Student: How does an antibody grip a site where acidic and basic side chains crowd beside a hydrophobic patch? The target is a Surface-adhesin protein E-like domain-containing protein from Pseudomonadota.

Target: MTRNKATVFLIYSALTAIVASGASATGDGEGEWRKYSQELNGDVYFFDTSRVERVENLHRVWSRIRYKTSVMGASSYQSLLEIDCSERTERILQNTFFSDKHWKNPAMNTDMTEKPKRQIPQDSATERLSGILCDQ

Starting Fv: VH: QVQLVQSGAEVKKPGASVKVSCKASGYTFTTYNINWMRQAPGQGLEWMGWINPFLGRTKYADKFQGRVTFTLDTSISTAYMELSRLRSDDTAVYYCARKNFPSLGFAYWGQGTLVTVSS VL: DVVMTQSPLSLPVTLGQPASISCRSSQSLVDSSGFNMLHWYLQKPGQSPQLLIYKGSNRFSGVPDRFSGSGSGTDFTLKISRVEAEDVGVYYCMQKLQRPYTFGQGTKLEIK

Predicted complex (target, then binder):
Amino acid sequence: MTRNKATVFLIYSALTAIVASGASATGDGEGEWRKYSQELNGDVYFFDTSRVERVENLHRVWSRIRYKTSVMGASSYQSLLEIDCSERTERILQNTFFSDKHWKNPAMNTDMTEKPKRQIPQDSATERLSGILCDQ
Amino acid sequence: QVQLVQSGAEVKKPGASVKVSCKASGYTFTTYNINWMRQAPGQGLEWMGWINPFLGRTKYADKFQGRVTFTLDTSISTAYMELSRLRSDDTAVYYCARKNFPSLGFAYWGQGTLVTVSS
Amino acid sequence: DVVMTQSPLSLPVTLGQPASISCRSSQSLVDSSGFNMLHWYLQKPGQSPQLLIYKGSNRFSGVPDRFSGSGSGTDFTLKISRVEAEDVGVYYCMQKLQRPYTFGQGTKLEIK
Repeated sequence: MTRNKATVFLIYSALTAIVASGASATGDGEGEWRKYSQELNGDVYFFDTSRVERVENLHRVWSRIRYKTSVMGASSYQSLLEIDCSERTERILQNTFFSDKHWKNPAMNTDMTEKPKRQIPQDSATERLSGILCDQ
Repeated sequence: QVQLVQSGAEVKKPGASVKVSCKASGYTFTTYNINWMRQAPGQGLEWMGWINPFLGRTKYADKFQGRVTFTLDTSISTAYMELSRLRSDDTAVYYCARKNFPSLGFAYWGQGTLVTVSS
Repeated sequence: DVVMTQSPLSLPVTLGQPASISCRSSQSLVDSSGFNMLHWYLQKPGQSPQLLIYKGSNRFSGVPDRFSGSGSGTDFTLKISRVEAEDVGVYYCMQKLQRPYTFGQGTKLEIK
């Protein structure tokens, strides 16, 4: 199995990766973005079902947030998450804040700093995402 | 409060089919797989498979492949298990279950549905 | 398939005395993160199974501290330090490392 970031986003591995096939070219960019959580504050969470990488207990997935009310000048957010299905931890590998609600205009440079692992909070959006992705 | 409530007991003849329902409440239905187990009288537990309500994917234990079908009605937060071509050794209590997030064990079980297959 | 073997299958115990149940798997239950993917359930008479111990040694919420789990890899033990009347039922170990998920045969605990 080859671990190339560009290859992972575009092509299935020959191994039994649990990845939704097909990418949508809807004019919003790449991927098949599906809602997996809506918070009481009105924030809406999506992940790209076409770009899920699995290695043993680890899942790497692209997640997006559309903020109802702007957060420090940002109206949307995208991150590459790593979820450990056994430890029940999450880690942000990179993230980008956007000034618009459609992930088109970065408000600042993408933060490539790998964040430390943290436990997935109970009743969180990440808990719901892990419920969908784990046990595949 | 997470709850799984199953349909009532069924009596069937050999060769028939049965469809057991599992209605979920107290959580977002699409978040977790619904697992199905069965337990023959006086016997142990046996995993039959699961359905992922978000992705619509299923996994069946090989023993049941070709005879069992899992389906959903997400509008009423309900999962279904249908077992076809019933035999007398399919007589069992059928359970739906969901894992608990922190523990990963099956913490939430339906009350069970007795299916009796007799001539 | 991973075979789960419990012993004993029948366990009569005097009220207030300790009890111990063994569970062995046909292969290691340690996942790539180092956790034992082994869970224990109690099925009380006429009830659905209830989770007691998860990942080998962790008590589920609301489970009394007289219950403990130990072991790693292929050998696991459930212990009850002082058996009470409400502990009567059938105990199952289950592996959730790989599909199909498999249970032990069950250990029926009864009060003498």

Tutor: It must match both charge and shape. All structures and outcomes here are computed, not measured. Numbering is sequential along each chain; binder residues carry VH or VL, and unmarked residues are the target's.

Student: The first step combines VH R57S, VL D31G and VL F35M. The arginine hydrogen-bonds to Q136 and the aspartate to N57 and S86, while the phenylalanine rests against S86 and E87.

Tutor: Predicted binding is sharply reduced, with no reliable pose. Losing polar contacts on both chains may be responsible.

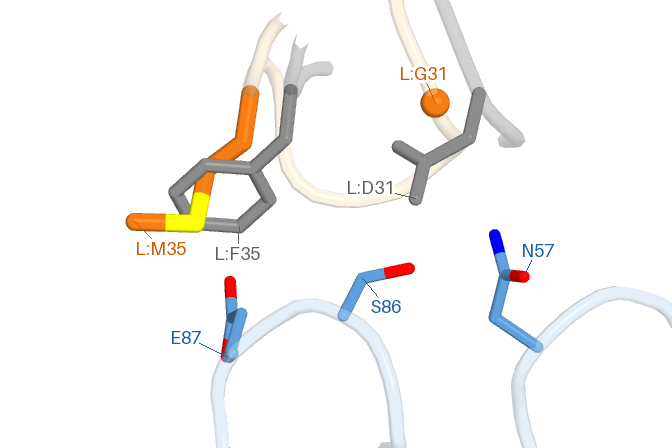
VL F35M and VL D31G near N57, S86 and E87, with old side chains gray, new ones orange and target residues blue. Each close-up shows one of several predicted models, with close polar atoms joined by dashes; only those that persist from model to model count as bonds in the text.

Student: What about VH R57V with VL D31Y, replacing the same partners of Q136, N57 and S86?

Tutor: This is expected to hurt badly. No dependable pose emerges, so keeping VL F35 evidently cannot compensate.

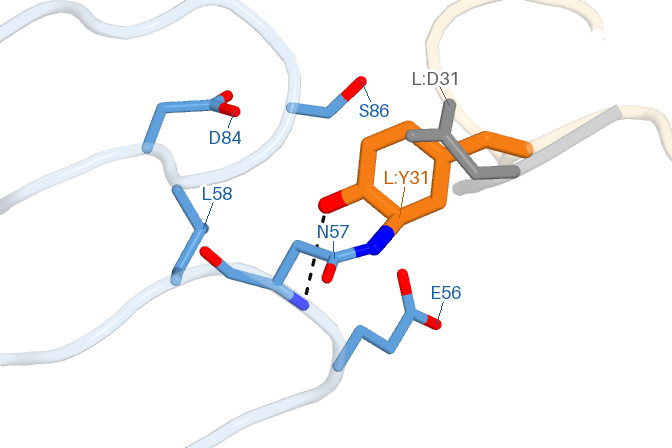
VL D31Y beside N57, D84 and S86.

Student: Next come VH Y32N, VH K99R and VH L104D. The tyrosine contacts E127 and G131, the lysine salt-bridges D135, and the leucine grazes C85 and S86.

Tutor: The variant is predicted to bind much more tightly and becomes the best design so far. VH D104 salt-bridges R88, though it also approaches D135. VH N32 loses the E127 hydrogen bond, and VH R99 sits near the like-charged R88. The new charge pair plausibly outweighs these costs, but no change is isolated.

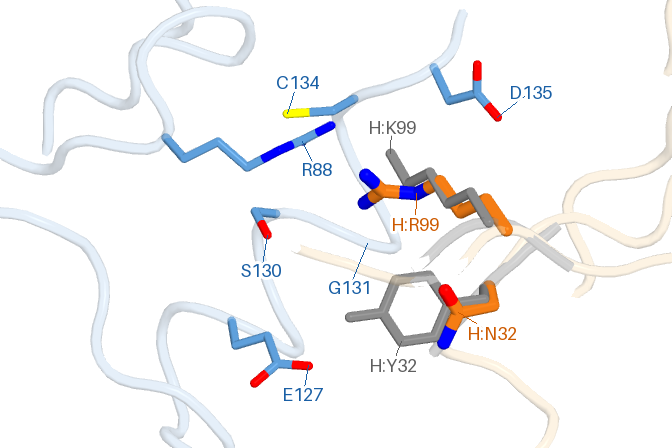
VH K99R and VH Y32N among R88, E127, G131 and D135.

Student: From there, what do VH N33R and VL R99Y do? The old residues hydrogen-bond to the backbone of D135 and Q136, respectively.

Tutor: The predicted effect is strongly negative, and the pose is uncertain. Bulkier groups may fit poorly around the target's C-terminus.

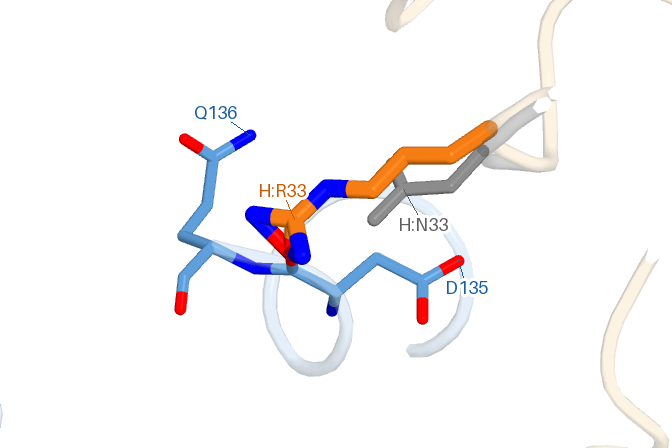
VH N33R near D135 and Q136.

Student: And VH F54L, VH D104N and VL F35R? VH F54 nestles among R34, K35, Y36, F47 and I132, VH D104 pairs with R88, and VL F35 covers S86 and E87.

Tutor: Predicted binding falls steeply. Without a trustworthy pose, I can only suspect the loss of two aromatic rings and a salt bridge.

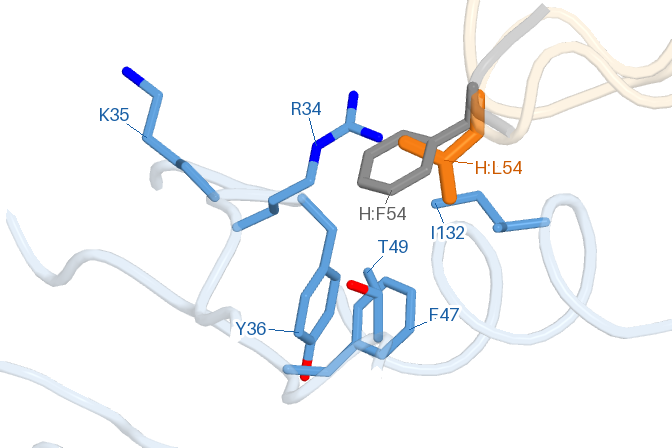
VH F54L laid onto the earlier pose, near Y36, F47 and I132.

Student: Consider VH R57K and VH R99K. The first arginine bonds to Q136, and the second lies near R88.

Tutor: Predicted binding is improved, and both changes carry forward. VH K57 keeps the Q136 bond, while VH K99 regains the D135 salt bridge. Trading repulsion for attraction is the likelier reason, though either change could contribute.

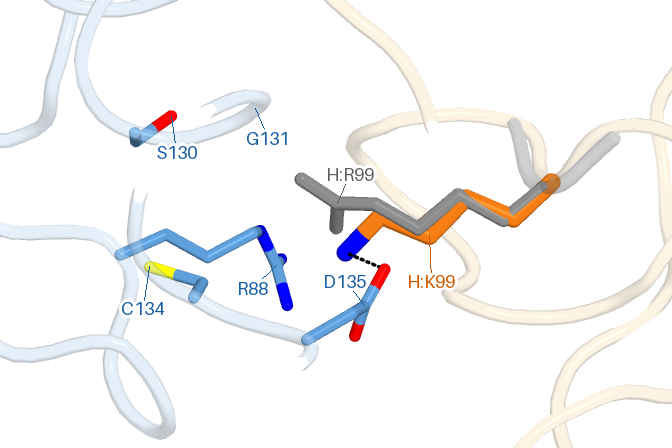
VH R99K near R88 and D135.

Student: What of VH T31K, VL D31T and VL F35S? The threonine touches R128 and I132, the aspartate bonds to S86, and the ring covers S86 and E87.

Tutor: They are expected to hurt considerably. VH K31 reaches the Y36 backbone and VL T31 keeps the S86 bond, but VL S35 loses E87, and VH K99 loses its salt bridge. Those losses probably dominate.

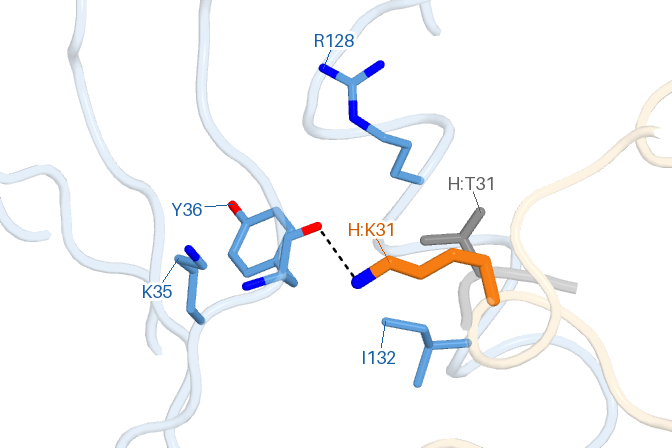
VH T31K beside Y36, R128 and I132.

Student: Suppose VH K99Y replaces the partner of D135, and VL F35Q the ring over S86 and E87.

Tutor: That design is predicted to bind far more weakly. It docks differently, with VH Y99 against D111 and VL Q35 bonded to Y12, suggesting that the old residues help fix its position.

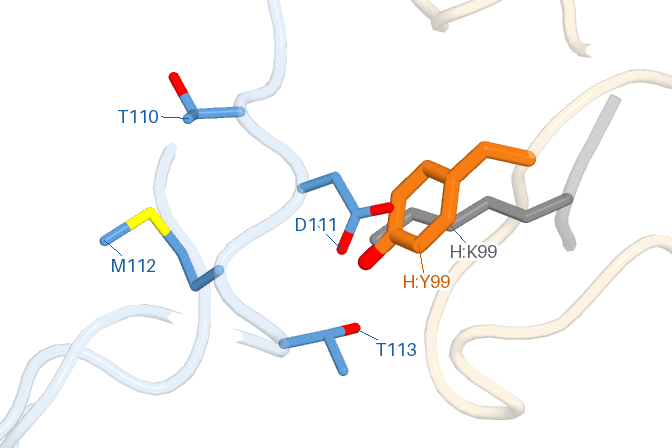
VH K99Y near D111 and M112, with the old binder laid onto the new pose.

Student: How about VH W50N and VH N52I? The tryptophan lies against Q136 and bonds to the D135 backbone; the asparagine bonds to the I132 backbone.

Tutor: Predicted binding is greatly reduced, leaving no credible pose. Asparagine lacks the ring's breadth and isoleucine's side chain cannot hydrogen-bond, so both may matter.

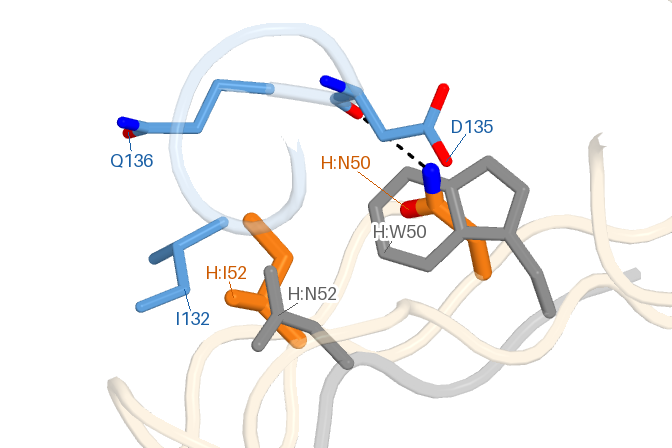
VH W50N and VH N52I near I132, D135 and Q136.

Student: The next step is VH T31V with VH P102T. The threonine contacts R128 and I132, and the proline's backbone bonds to R88.

Tutor: Predicted binding is essentially unchanged, and neither is kept. VH V31, shaped like threonine, preserves both contacts, while VH T102 only brushes R88, apparently at little net cost.

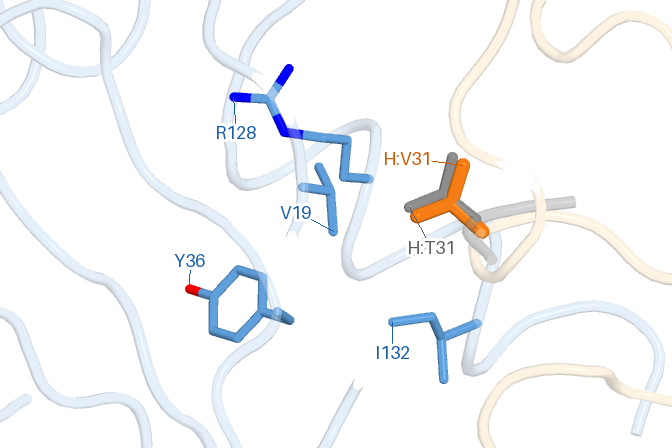
VH T31V beside R128 and I132.

Student: And VH T28N with VH T31I? The first threonine skims R128; the second meets R128 and I132.

Tutor: The predicted effect is negative. VH N28 has no stable contact, while VH I31 adds G131 to its neighbours. These contacts do not readily explain the decline.

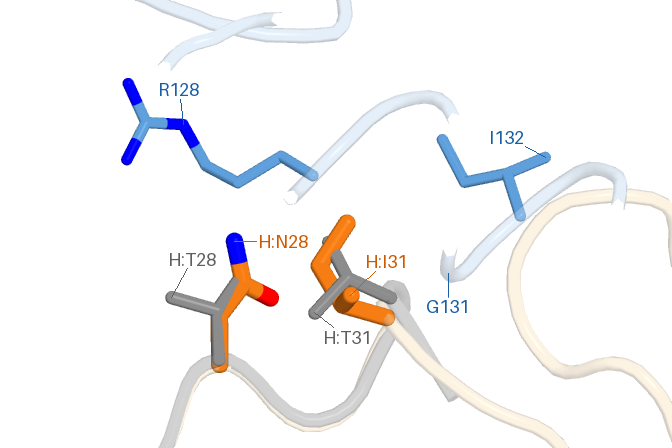
VH T31I and VH T28N near R128, G131 and I132, with the old binder laid onto the new pose.

Student: What happens with VH K99R and VH P102I, where the old residues engage D135 and R88?

Tutor: Much weaker binding is predicted. In a different pose, VH R99 salt-bridges D28 and D48, and VH I102 finds no lasting partner. Positive charge alone may not secure D135, although losing proline could also reshape the loop.

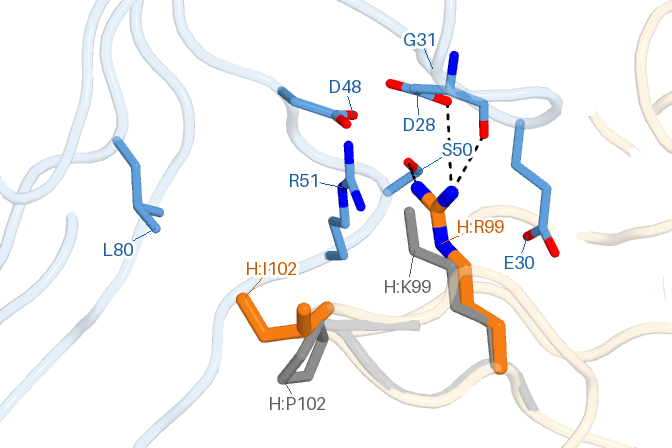
VH K99R and VH P102I with D28, D48 and R51, the old binder laid onto the new pose.

Student: Take VH N52Q and VH L55W. The asparagine bonds to the backbone of I132, and the leucine leans on that residue.

Tutor: The predicted effect is neutral, so the best design so far stands. VH Q52 bonds to the G131 backbone, and VH W55 spreads over F47, T49 and I132. However, VH F54 loses K35 and Y36, so gains and losses may cancel.

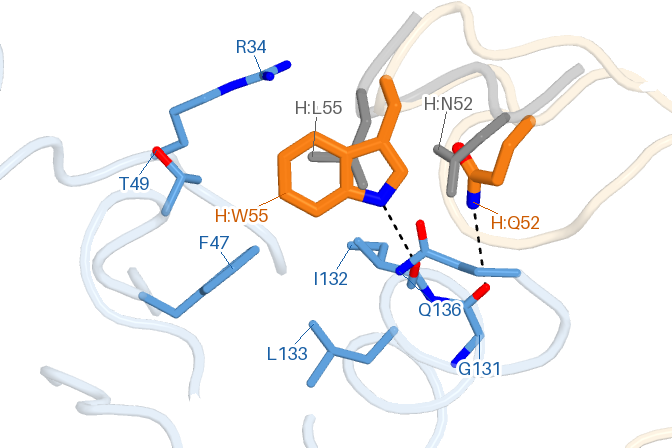
VH L55W and VH N52Q among F47, T49, G131 and I132.

Student: Then VH T31M, VH F54W and VL R99H? The old residues touch R128 and I132, the patch around F47, and the Q136 backbone, respectively.

Tutor: Together they are expected to hurt severely, and the pose is unresolved. Tryptophan may be too large for that patch, but blame cannot be apportioned.

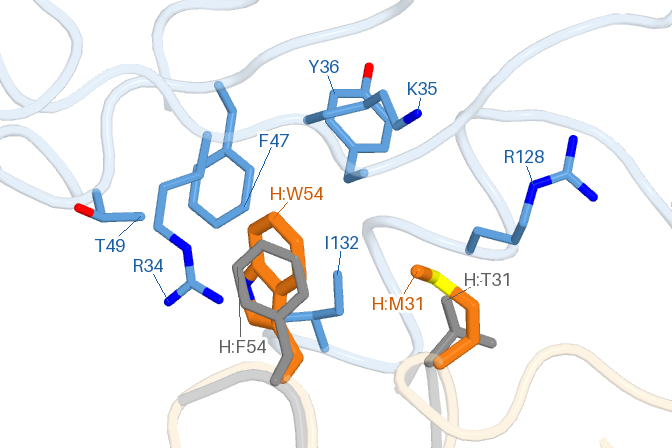
VH F54W and VH T31M laid onto the earlier pose, near F47, R128 and I132.

Student: What if VL R99H accompanies VH N32Y? The arginine bonds to the Q136 backbone, and the asparagine scarcely reaches G131.

Tutor: The pair is expected to help and is carried forward. VH Y32 bonds to E127 and lies against it and G131, while VH F101 and VH P102 gain contact with Q122. VL H99 only skims D135 and Q136, making the restored tyrosine the more plausible contributor.

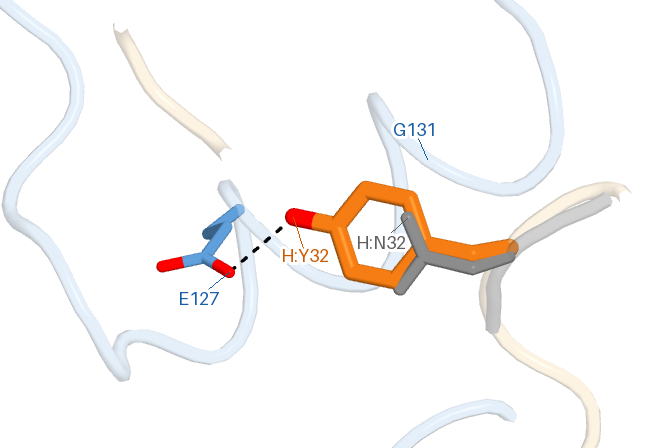
VH N32Y beside E127 and G131.

Student: How do VH T31W and VH F54I fare? The threonine touches R128 and shares a backbone hydrogen bond with I132; the phenylalanine occupies the F47 patch.

Tutor: Predicted binding drops heavily, with no convincing pose. Crowding by tryptophan, loss of the flat phenyl ring, or both could explain it.

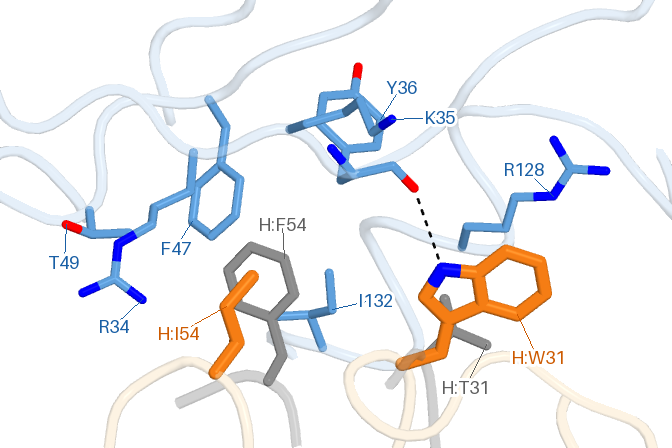
VH F54I and VH T31W near Y36, F47, R128 and I132.

Student: And VH W50N, VH F54Y and VH L55Q? These replace contacts with D135 and Q136, the F47 patch, and I132.

Tutor: The predicted effect is strongly negative. No pose can be trusted, but making three hydrophobic contacts more polar probably spoils the packing.

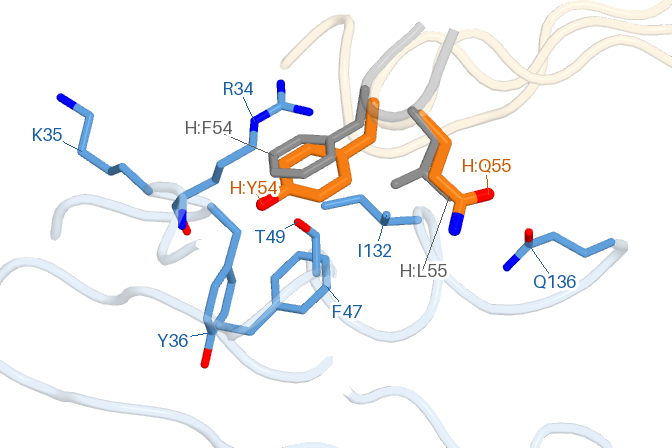
VH F54Y and VH L55Q laid onto the earlier pose, near F47, T49 and I132.

Student: Which design is best overall?

Tutor: The one from the step pairing VH N32Y with VL R99H. It differs from the start by VH R57K, VH L104D and VL R99H, and is predicted to bind much more tightly.

Final Fv: VH: QVQLVQSGAEVKKPGASVKVSCKASGYTFTTYNINWMRQAPGQGLEWMGWINPFLGKTKYADKFQGRVTFTLDTSISTAYMELSRLRSDDTAVYYCARKNFPSDGFAYWGQGTLVTVSS VL: DVVMTQSPLSLPVTLGQPASISCRSSQSLVDSSGFNMLHWYLQKPGQSPQLLIYKGSNRFSGVPDRFSGSGSGTDFTLKISRVEAEDVGVYYCMQKLQHPYTFGQGTKLEIK

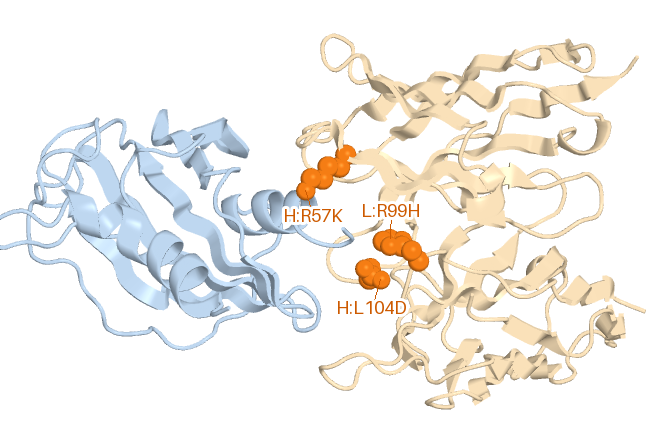
The final complex, with the target pale blue, the binder pale orange and side chains that differ from the start as orange spheres.

Student: So what does this target want from a binder?

Tutor: The predictions favor phenylalanine at VH 54 against Y36, F47 and I132, with other aromatics around it: VH Y32 at E127, VH W50 at Q136, VH F101 at R88 and I120, and VL F35 over S86 and E87. They favor lysines at VH 99 and VL 96 for D135, and hydrogen-bonding groups at VH 52, VH 57 and VL 31 to 33. Aspartate at VH 104 appears useful, though its R88 salt bridge is absent from the final model.

They suggest keeping VH 31 small, and disfavor combinations that strip away the aromatic contacts or replace VH F54. Since every step alters several residues, each single-position preference remains an inference.